# Fitting a nanobody to a phosducin domain-containing protein

This site mixes aromatic and aliphatic side chains with amides, a lysine and a loop's backbone. A binder must cover the oily patches without leaving buried polar groups unpaired. The target is a phosducin domain-containing protein from Rhabditomorpha, and the binder is a nanobody, numbered sequentially rather than by an antibody scheme. All structures and binding outcomes here are computer predictions, not measurements.

Target sequence: MLMGSKEEREAAQKEAEEDEEDFEMSLEGLKAKRLREMRKIAANRVIEMTDKKQYSDAVDGSSAYLLCVLIYEPDSEECDHATRILKILAADYQKTKFVRATSTLLGMSIAFKTNGVPCLQFYSNGNLIGNFVRIPSILGHDYDDKRLTKFLRGQHIDLLAGGYATDSESESQDDD

Starting nanobody: EVQLVESGGGLVQAGGSLRLSCVASGITIGDNFLAWYRQPPGNERDWVATIFLDIPNYADSVKGRFTVSRDNAKNTLYLQMNSLEPEDTATYYCWDQNNLIWGQGTLVTVSS

Here is the predicted structure of the unmutated complex.
């Protein structure tokens, strides 16, 4: 079926350009390339915050994504583990933005540096929907990405959807 | 000594208002992660409101009725509670997450 109008010729040319991309990237090649690109972007996207304004800006932007903030300290095996888990999750969950900041940057005390990290916070639409001080005290020291994800779903936090697991707006919906 | 001391609780009729204060001593609250929690009689402690880096957040049950704020000159965290309901009856606690410190609590009783 050949085009006879300018609009039909332009649509056919668009399809031809898309076909060339598909031809160069066979279906198997396209899937592999897309998966590889997603994993590279996600694996490198636990973003270090370098000032407190970046925290505020990330919260303000959480209308477009679920925000996960790791509050951590360097030279902590438990915080290194948490960072590694978040890098795994970043590869799998594109609707969630993962950032981290030292507790020192955020003005936390020595007590928090010792007993509060690693801490995870979650924001959706500017709302704090999760605040989990010292994750190993909640999940144990050997948790993996699946155990963390399961815990979060029990808290109505859905990494896949990038927001709250129900149509409700906050963690207080259950009226604890 | 480092401590948080809540005040302003009391008995109030439904529809009324109260303002809670949490005065810090031995630390400067600055722009710390500060929160109000409440423990209803016979229940677990529930989150009410948070202020961090001047970003306030509220539990759904109190949105529009309660306002969290702080006055750094007085080293004090506030909770303005309006349109109080009997289910707001609880002991209210101040929390400074930066220092991992609880206050001792102040009782709020809302009568119908």
């Amino acid at each position: 079926m050949l085009m006879g109008s300018k609009e039909e010729r332009e649509a056919a040319q668009k399809e031809a350009e898309e076909d060339e991309e598909d031809f160069e990237m066979s279906l198997e090649g396209l899937k592999a390339k897309r998966l590889r690109e997603m994993r590279k972007i996600a694996a490198n996207r636990v973003i270090e915050m370098t000032d407190k304004k970046q925290y505020s800006d990330a919260v303000d932007g959480s209308s477009a994504y679920l925000l996960c903030v790791l509050i951590y300290e360097p030279d902590s095996e438990e915080c290194d583990h948490a960072t590694r888990i978040l890098k795994i999750l970043a590869a799998d969950y594109q609707k969630t933005k993962f950032v981290r900041a030292t507790s020192t940057l955020l003005g936390m005390s020595i007590a928090f540096k010792t007993n509060g990290v690693p801490c995870l916070q979650f924001y959706s639409n500017g709302n704090l929907i999760g605040n989990f001080v010292r994750i190993p005290s909640i999940l144990g020291h050997d948790y993996d990405d699946k155990r963390l994800t399961k815990f979060l779903r029990g808290q109505h936090i859905d990494l896949l959807a990038g927001g709250y697991a129900t149509d409700s707006e906050s963690e207080s919906q259950d009226d604890d | 000594e480092v401590q948080l001391v809540e005040s302003g609780g009391g008995l109030v009729q439904a529809g009324g208002s109260l303002r809670l204060s949490c005065v810090a001593s031995g630390i400067t609250i600055g722009d710390n992660f500060l929160a109000w929690y409440r423990q209803p009689p016979g229940n677990e402690r529930d989150w009410v409101a948070t202020i961090f880096l001047d970003i306030p957040n509220y539990a759904d049950s109190v949105k529009g009725r309660f306002t969290v704020s702080r006055d750094n000159a007085k080293n004090t965290l506030y909770l303005q509670m309006n349109s109080l309901e009997p289910e707001d009856t609880a002991t209210y606690y101040c929390w400074d997450q930066n220092n991992l410190i609880w206050g001792q609590g102040t009782l709020v009783t809302v009568s119908s």

Each variant is made from, and compared with, the best design so far, called the template.

## CDR3 beside the target's Phe112

The Q97M variant, modelled with the target, is seemingly a stronger binder. The binder's Gln97 packs against the target's Phe112 and Val133 and hydrogen-bonds to its Asn131. Methionine gives up that bond but keeps the packing, suggesting that a flexible, nonpolar chain suits these neighbours better than an amide. Q97M enters the template.

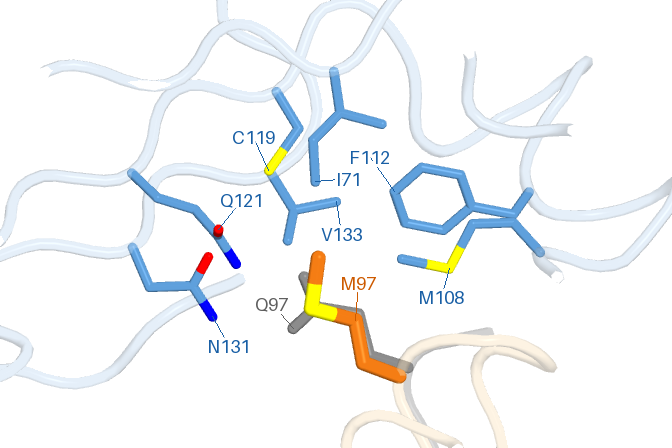
Q97M near the target's Phe112, Asn131 and Val133, with the old side chain gray, the new one orange and target residues blue. Throughout, dashed lines are the polar contacts of just the one model drawn; the text follows the consensus of the predictions, so the two can differ.

## CDR2 and the Tyr55 helix

For L53F, the predicted call is much worse. The binder's Leu53 lies against the target's Lys52 and Tyr55, whereas phenylalanine finds no lasting contact. The larger, rigid ring probably fits poorly against this helix.

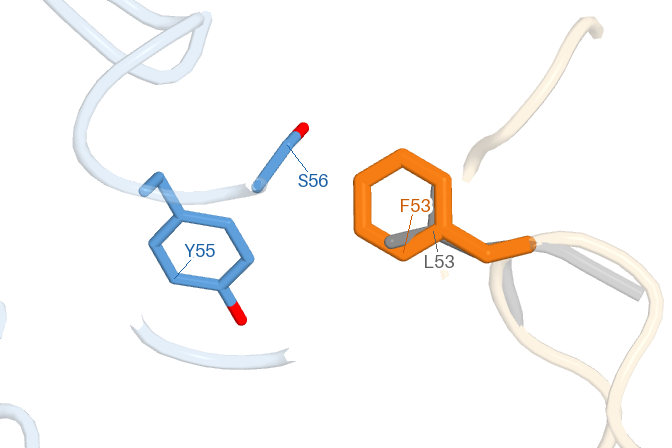
L53F near the target's Tyr55 and Ser56, with the old binder superimposed on the new pose.

The P56K variant's predicted affinity is higher than the template's. Neither proline nor lysine at binder position 56 steadily touches the target, and neighbouring Ile55 loses its contact with the target's Ser56. The contacts do not explain the gain, though removing proline may relax the loop. P56K is carried forward.

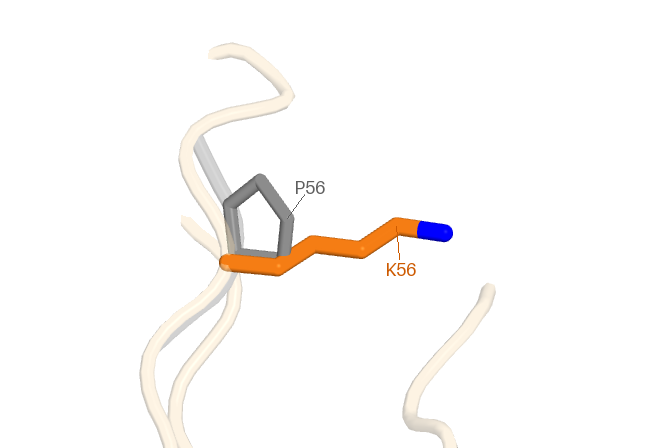
P56K, with no target residue close enough to draw.

Modelled in the complex, F52L appears to be a far weaker binder. Like the binder's Phe52, leucine packs on the target's Tyr55, but the surroundings shift. New packing appears elsewhere, while binder Phe33 leaves target Asn131, binder Ile55 leaves target Tyr55, and binder Asn57 loses its hydrogen bond to the target's Leu128 backbone. Position 52 may therefore help seat its neighbours.

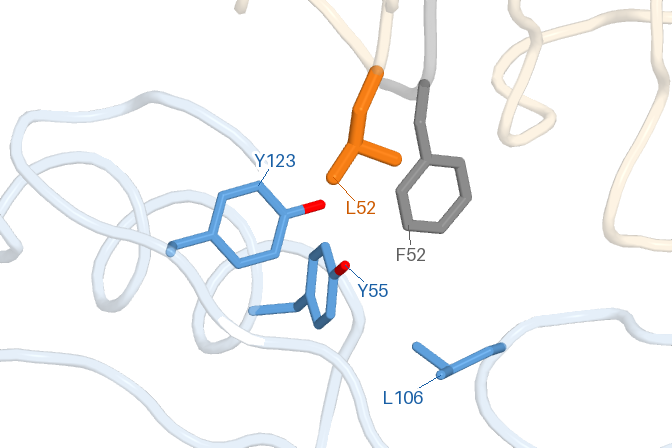
F52L beside the target's Tyr55, Leu106 and Tyr123.

L53F, now on the template containing Lys56, draws a predicted call of worse. Phenylalanine keeps leucine's contact with the target's Lys52 but misses Tyr55. In both backgrounds, leucine seems the better shape for reaching the two together.

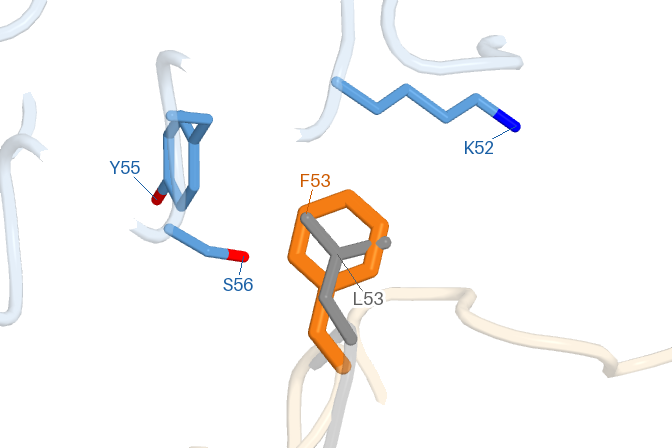
L53F beside the target's Lys52, Tyr55 and Ser56.

The computed affinity of F52N is far below the template's. Asparagine replaces phenylalanine's packing on the target's Tyr55 with hydrogen bonds to Tyr55 and Tyr123. Polar groups pay to shed their water, and these bonds probably cannot cover both that cost and the lost nonpolar contact.

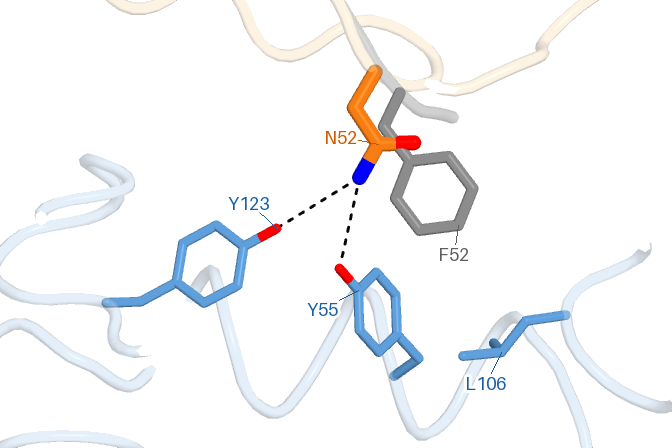
F52N among the target's Tyr55, Leu106 and Tyr123.

## CDR3 along the target's loop and adjoining helix

The N98E variant is modelled as a much weaker binder. The binder's Asn98 hydrogen-bonds to the backbone of the target's Leu106 and Gly107, packs on Met108, and bonds through its own backbone to Ser109. With glutamate, the model cannot place the binder reliably, so new contacts are unknown. Glutamate is longer, charged and lacks the amide's hydrogen-bond donor, plausibly a poor match for backbone carbonyls.

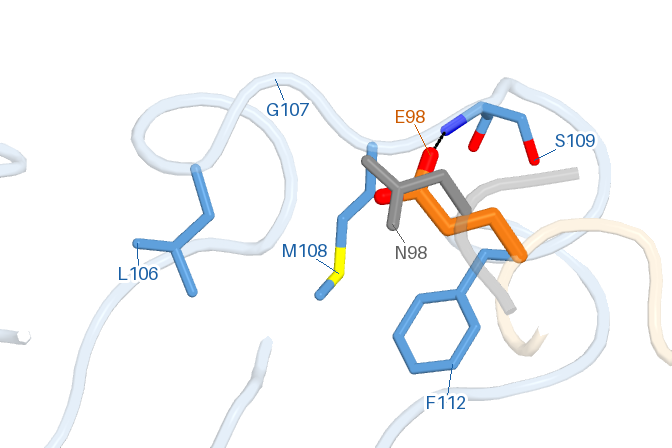
N98E beside the target's Leu106 to Ser109 and Phe112.

For L100S, the prediction is much worse. The binder's Leu100 rests on the target's Phe112 and Asn115, while serine holds no steady contact. It is probably too short and polar to cover this helical surface.

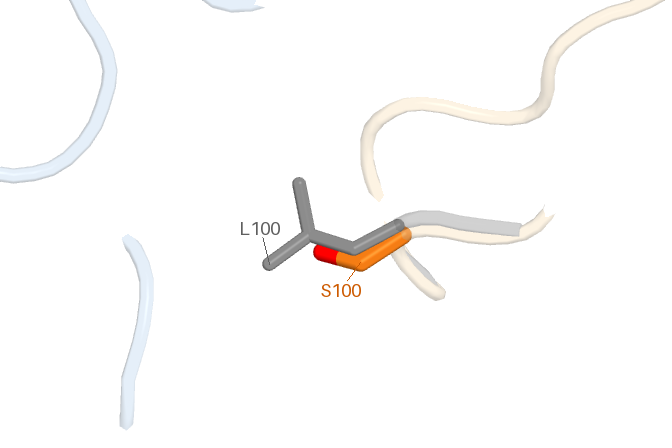
L100S, with the old binder superimposed on the new pose and no target residue close enough to draw.

Relative to the template, L100Y has lower predicted affinity. Tyrosine keeps both of leucine's contacts and adds the target's Ala111. Touching more residues need not mean fitting better, and the flat ring or its hydroxyl may sit awkwardly here.

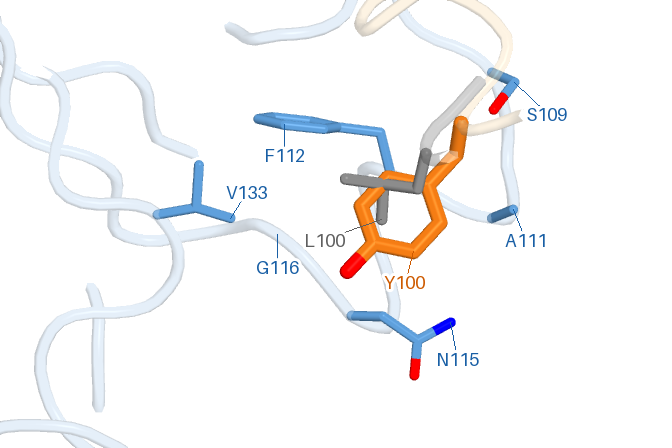
L100Y near the target's Ala111, Phe112 and Asn115.

In the model, L100T is seemingly a far weaker binder. Threonine reaches the target's Phe112 but not Asn115. Distant contacts also rearrange, with some packing gained and binder Asn57 losing its bond to the target's Leu128 backbone. Together, these substitutions suggest that position 100 needs leucine's reach and aliphatic shape.

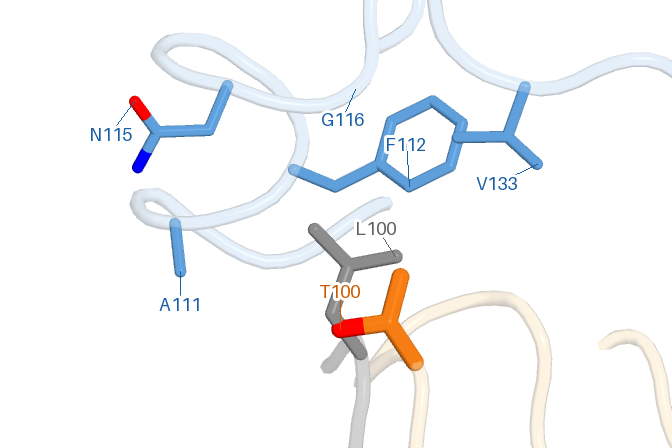
L100T near the target's Phe112, Asn115 and Val133.

## CDR2 at the edge of the target's sheet

For N57S, the predicted call is better. Like asparagine, serine packs on the target's Asn127 and Leu128 and hydrogen-bonds to the Leu128 backbone. The binder's Tyr58 also gains a backbone hydrogen bond to Asn127, perhaps because the smaller side chain lets the chains approach more closely. N57S joins Q97M and P56K in the template.

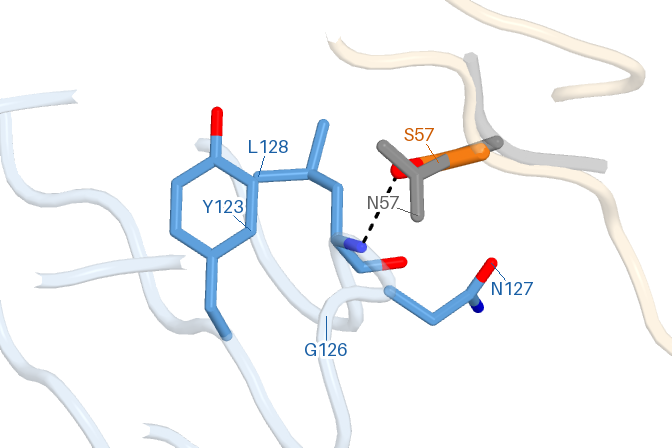
N57S beside the target's Asn127 and Leu128.

## Nonpolar packing across the three loops

On this template, F52L has a much lower predicted affinity. Phe52 here touches the target's Tyr55 and Leu106, but leucine retains only Tyr55. The binder's Leu53 and Ile55 lose helix contacts, and its Tyr58 loses the bond to Asn127. As before, the disturbance spreads beyond the substitution.

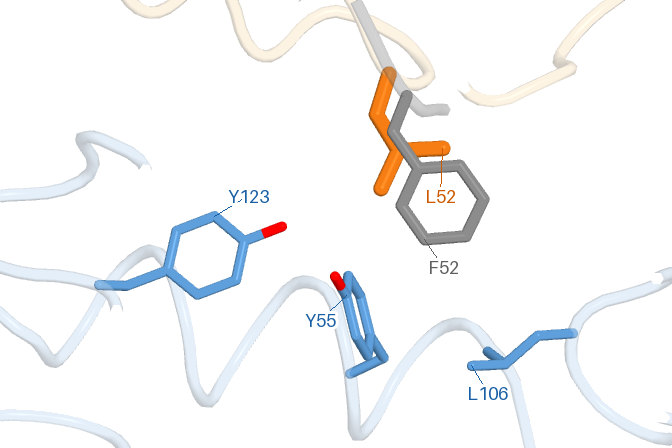
F52L near the target's Tyr55, Leu106 and Tyr123.

The M97F variant is modelled as a far weaker binder. Phenylalanine keeps methionine's contacts with the target's Phe112 and Val133 and adds Met108 and Asn131. However, the binder's Phe33 loses Asn131 and its Tyr58 loses the Asn127 bond. The rigid ring may crowd a space to which methionine can adapt.

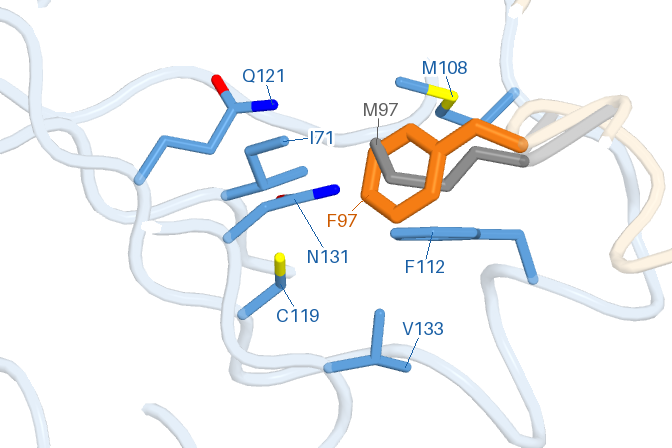
M97F among the target's Met108, Phe112, Asn131 and Val133.

For F52I, the predicted call is about the same. Isoleucine keeps the target's Tyr55 but loses Leu106. The binder's Phe33 trades Leu128 and Asn131 for Tyr55, Leu106 and Met108, while its Met97 loses Val133. Phe33's repacking may compensate, so a ring at 52 seems dispensable, although leucine's results indicate that oiliness alone is insufficient. The template keeps Phe52.

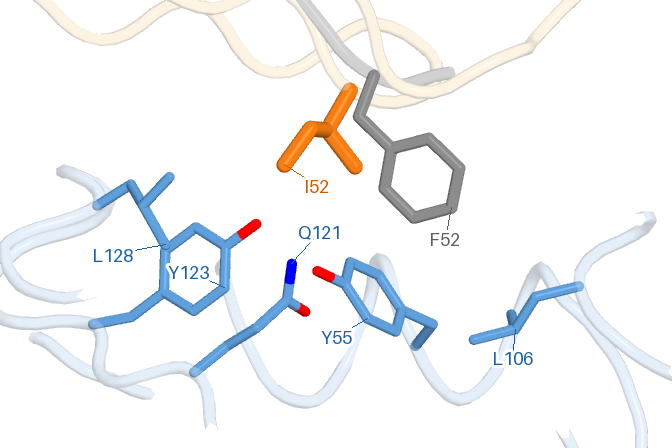
F52I near the target's Tyr55, Leu106, Tyr123 and Leu128.

The predicted affinity of F33W roughly matches the template's. Tryptophan packs on the target's Leu128 and Asn131 just as phenylalanine does, and the binder's Trp47 gains a contact with Leu128. There seems to be room for the larger ring but no clear reward, and Phe33 stays.

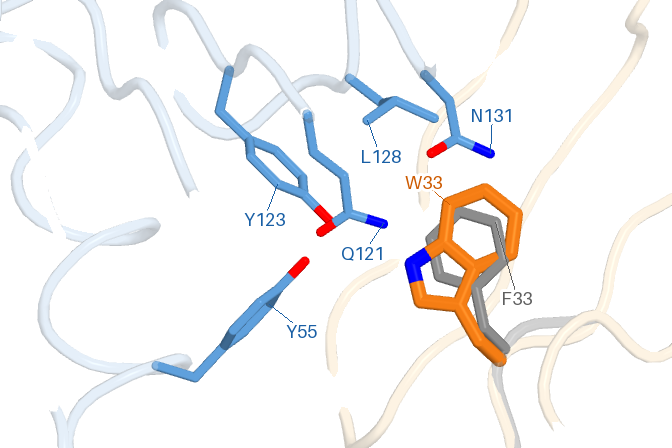
F33W beside the target's Leu128 and Asn131.

## The whole interface

The best design carries Q97M+P56K+N57S. It is predicted to bind far better than the starting nanobody, with a confidently modelled interface.

Final nanobody: EVQLVESGGGLVQAGGSLRLSCVASGITIGDNFLAWYRQPPGNERDWVATIFLDIKSYADSVKGRFTVSRDNAKNTLYLQMNSLEPEDTATYYCWDMNNLIWGQGTLVTVSS

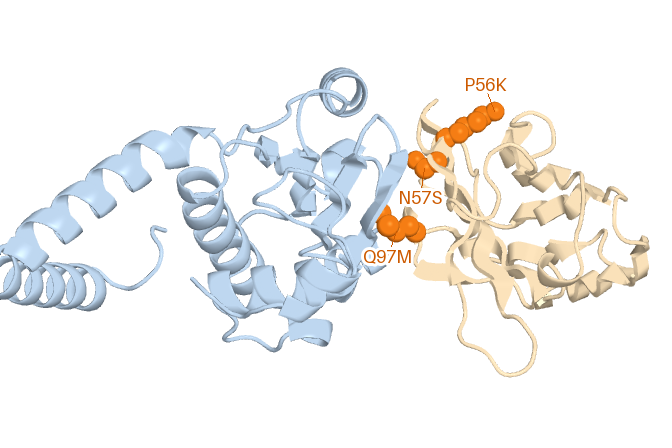
The final complex, with the target pale blue, the binder pale orange and side chains that differ from the start as orange spheres.

Along the target's Tyr55 helix, the predictions favor well-fitted nonpolar side chains: phenylalanine or isoleucine at binder position 52 and leucine at 53. The binder's Ile55 and the salt bridge from its Asp31 to the target's Lys52 also contribute contacts, though neither residue is varied. Around the target's Phe112, they favor flexible methionine at 97 and leucine at 100, while either phenylalanine or tryptophan at 33 covers the target's Leu128.

Where the target offers backbone, the predictions favor compact, neutral hydrogen-bonding partners: serine at 57 and asparagine at 98. Lysine is preferred to proline at 56, without any steady contact. They disfavor leucine or asparagine at 52, aromatic rings at 53, 97 and 100, glutamate at 98, and short polar residues at 100.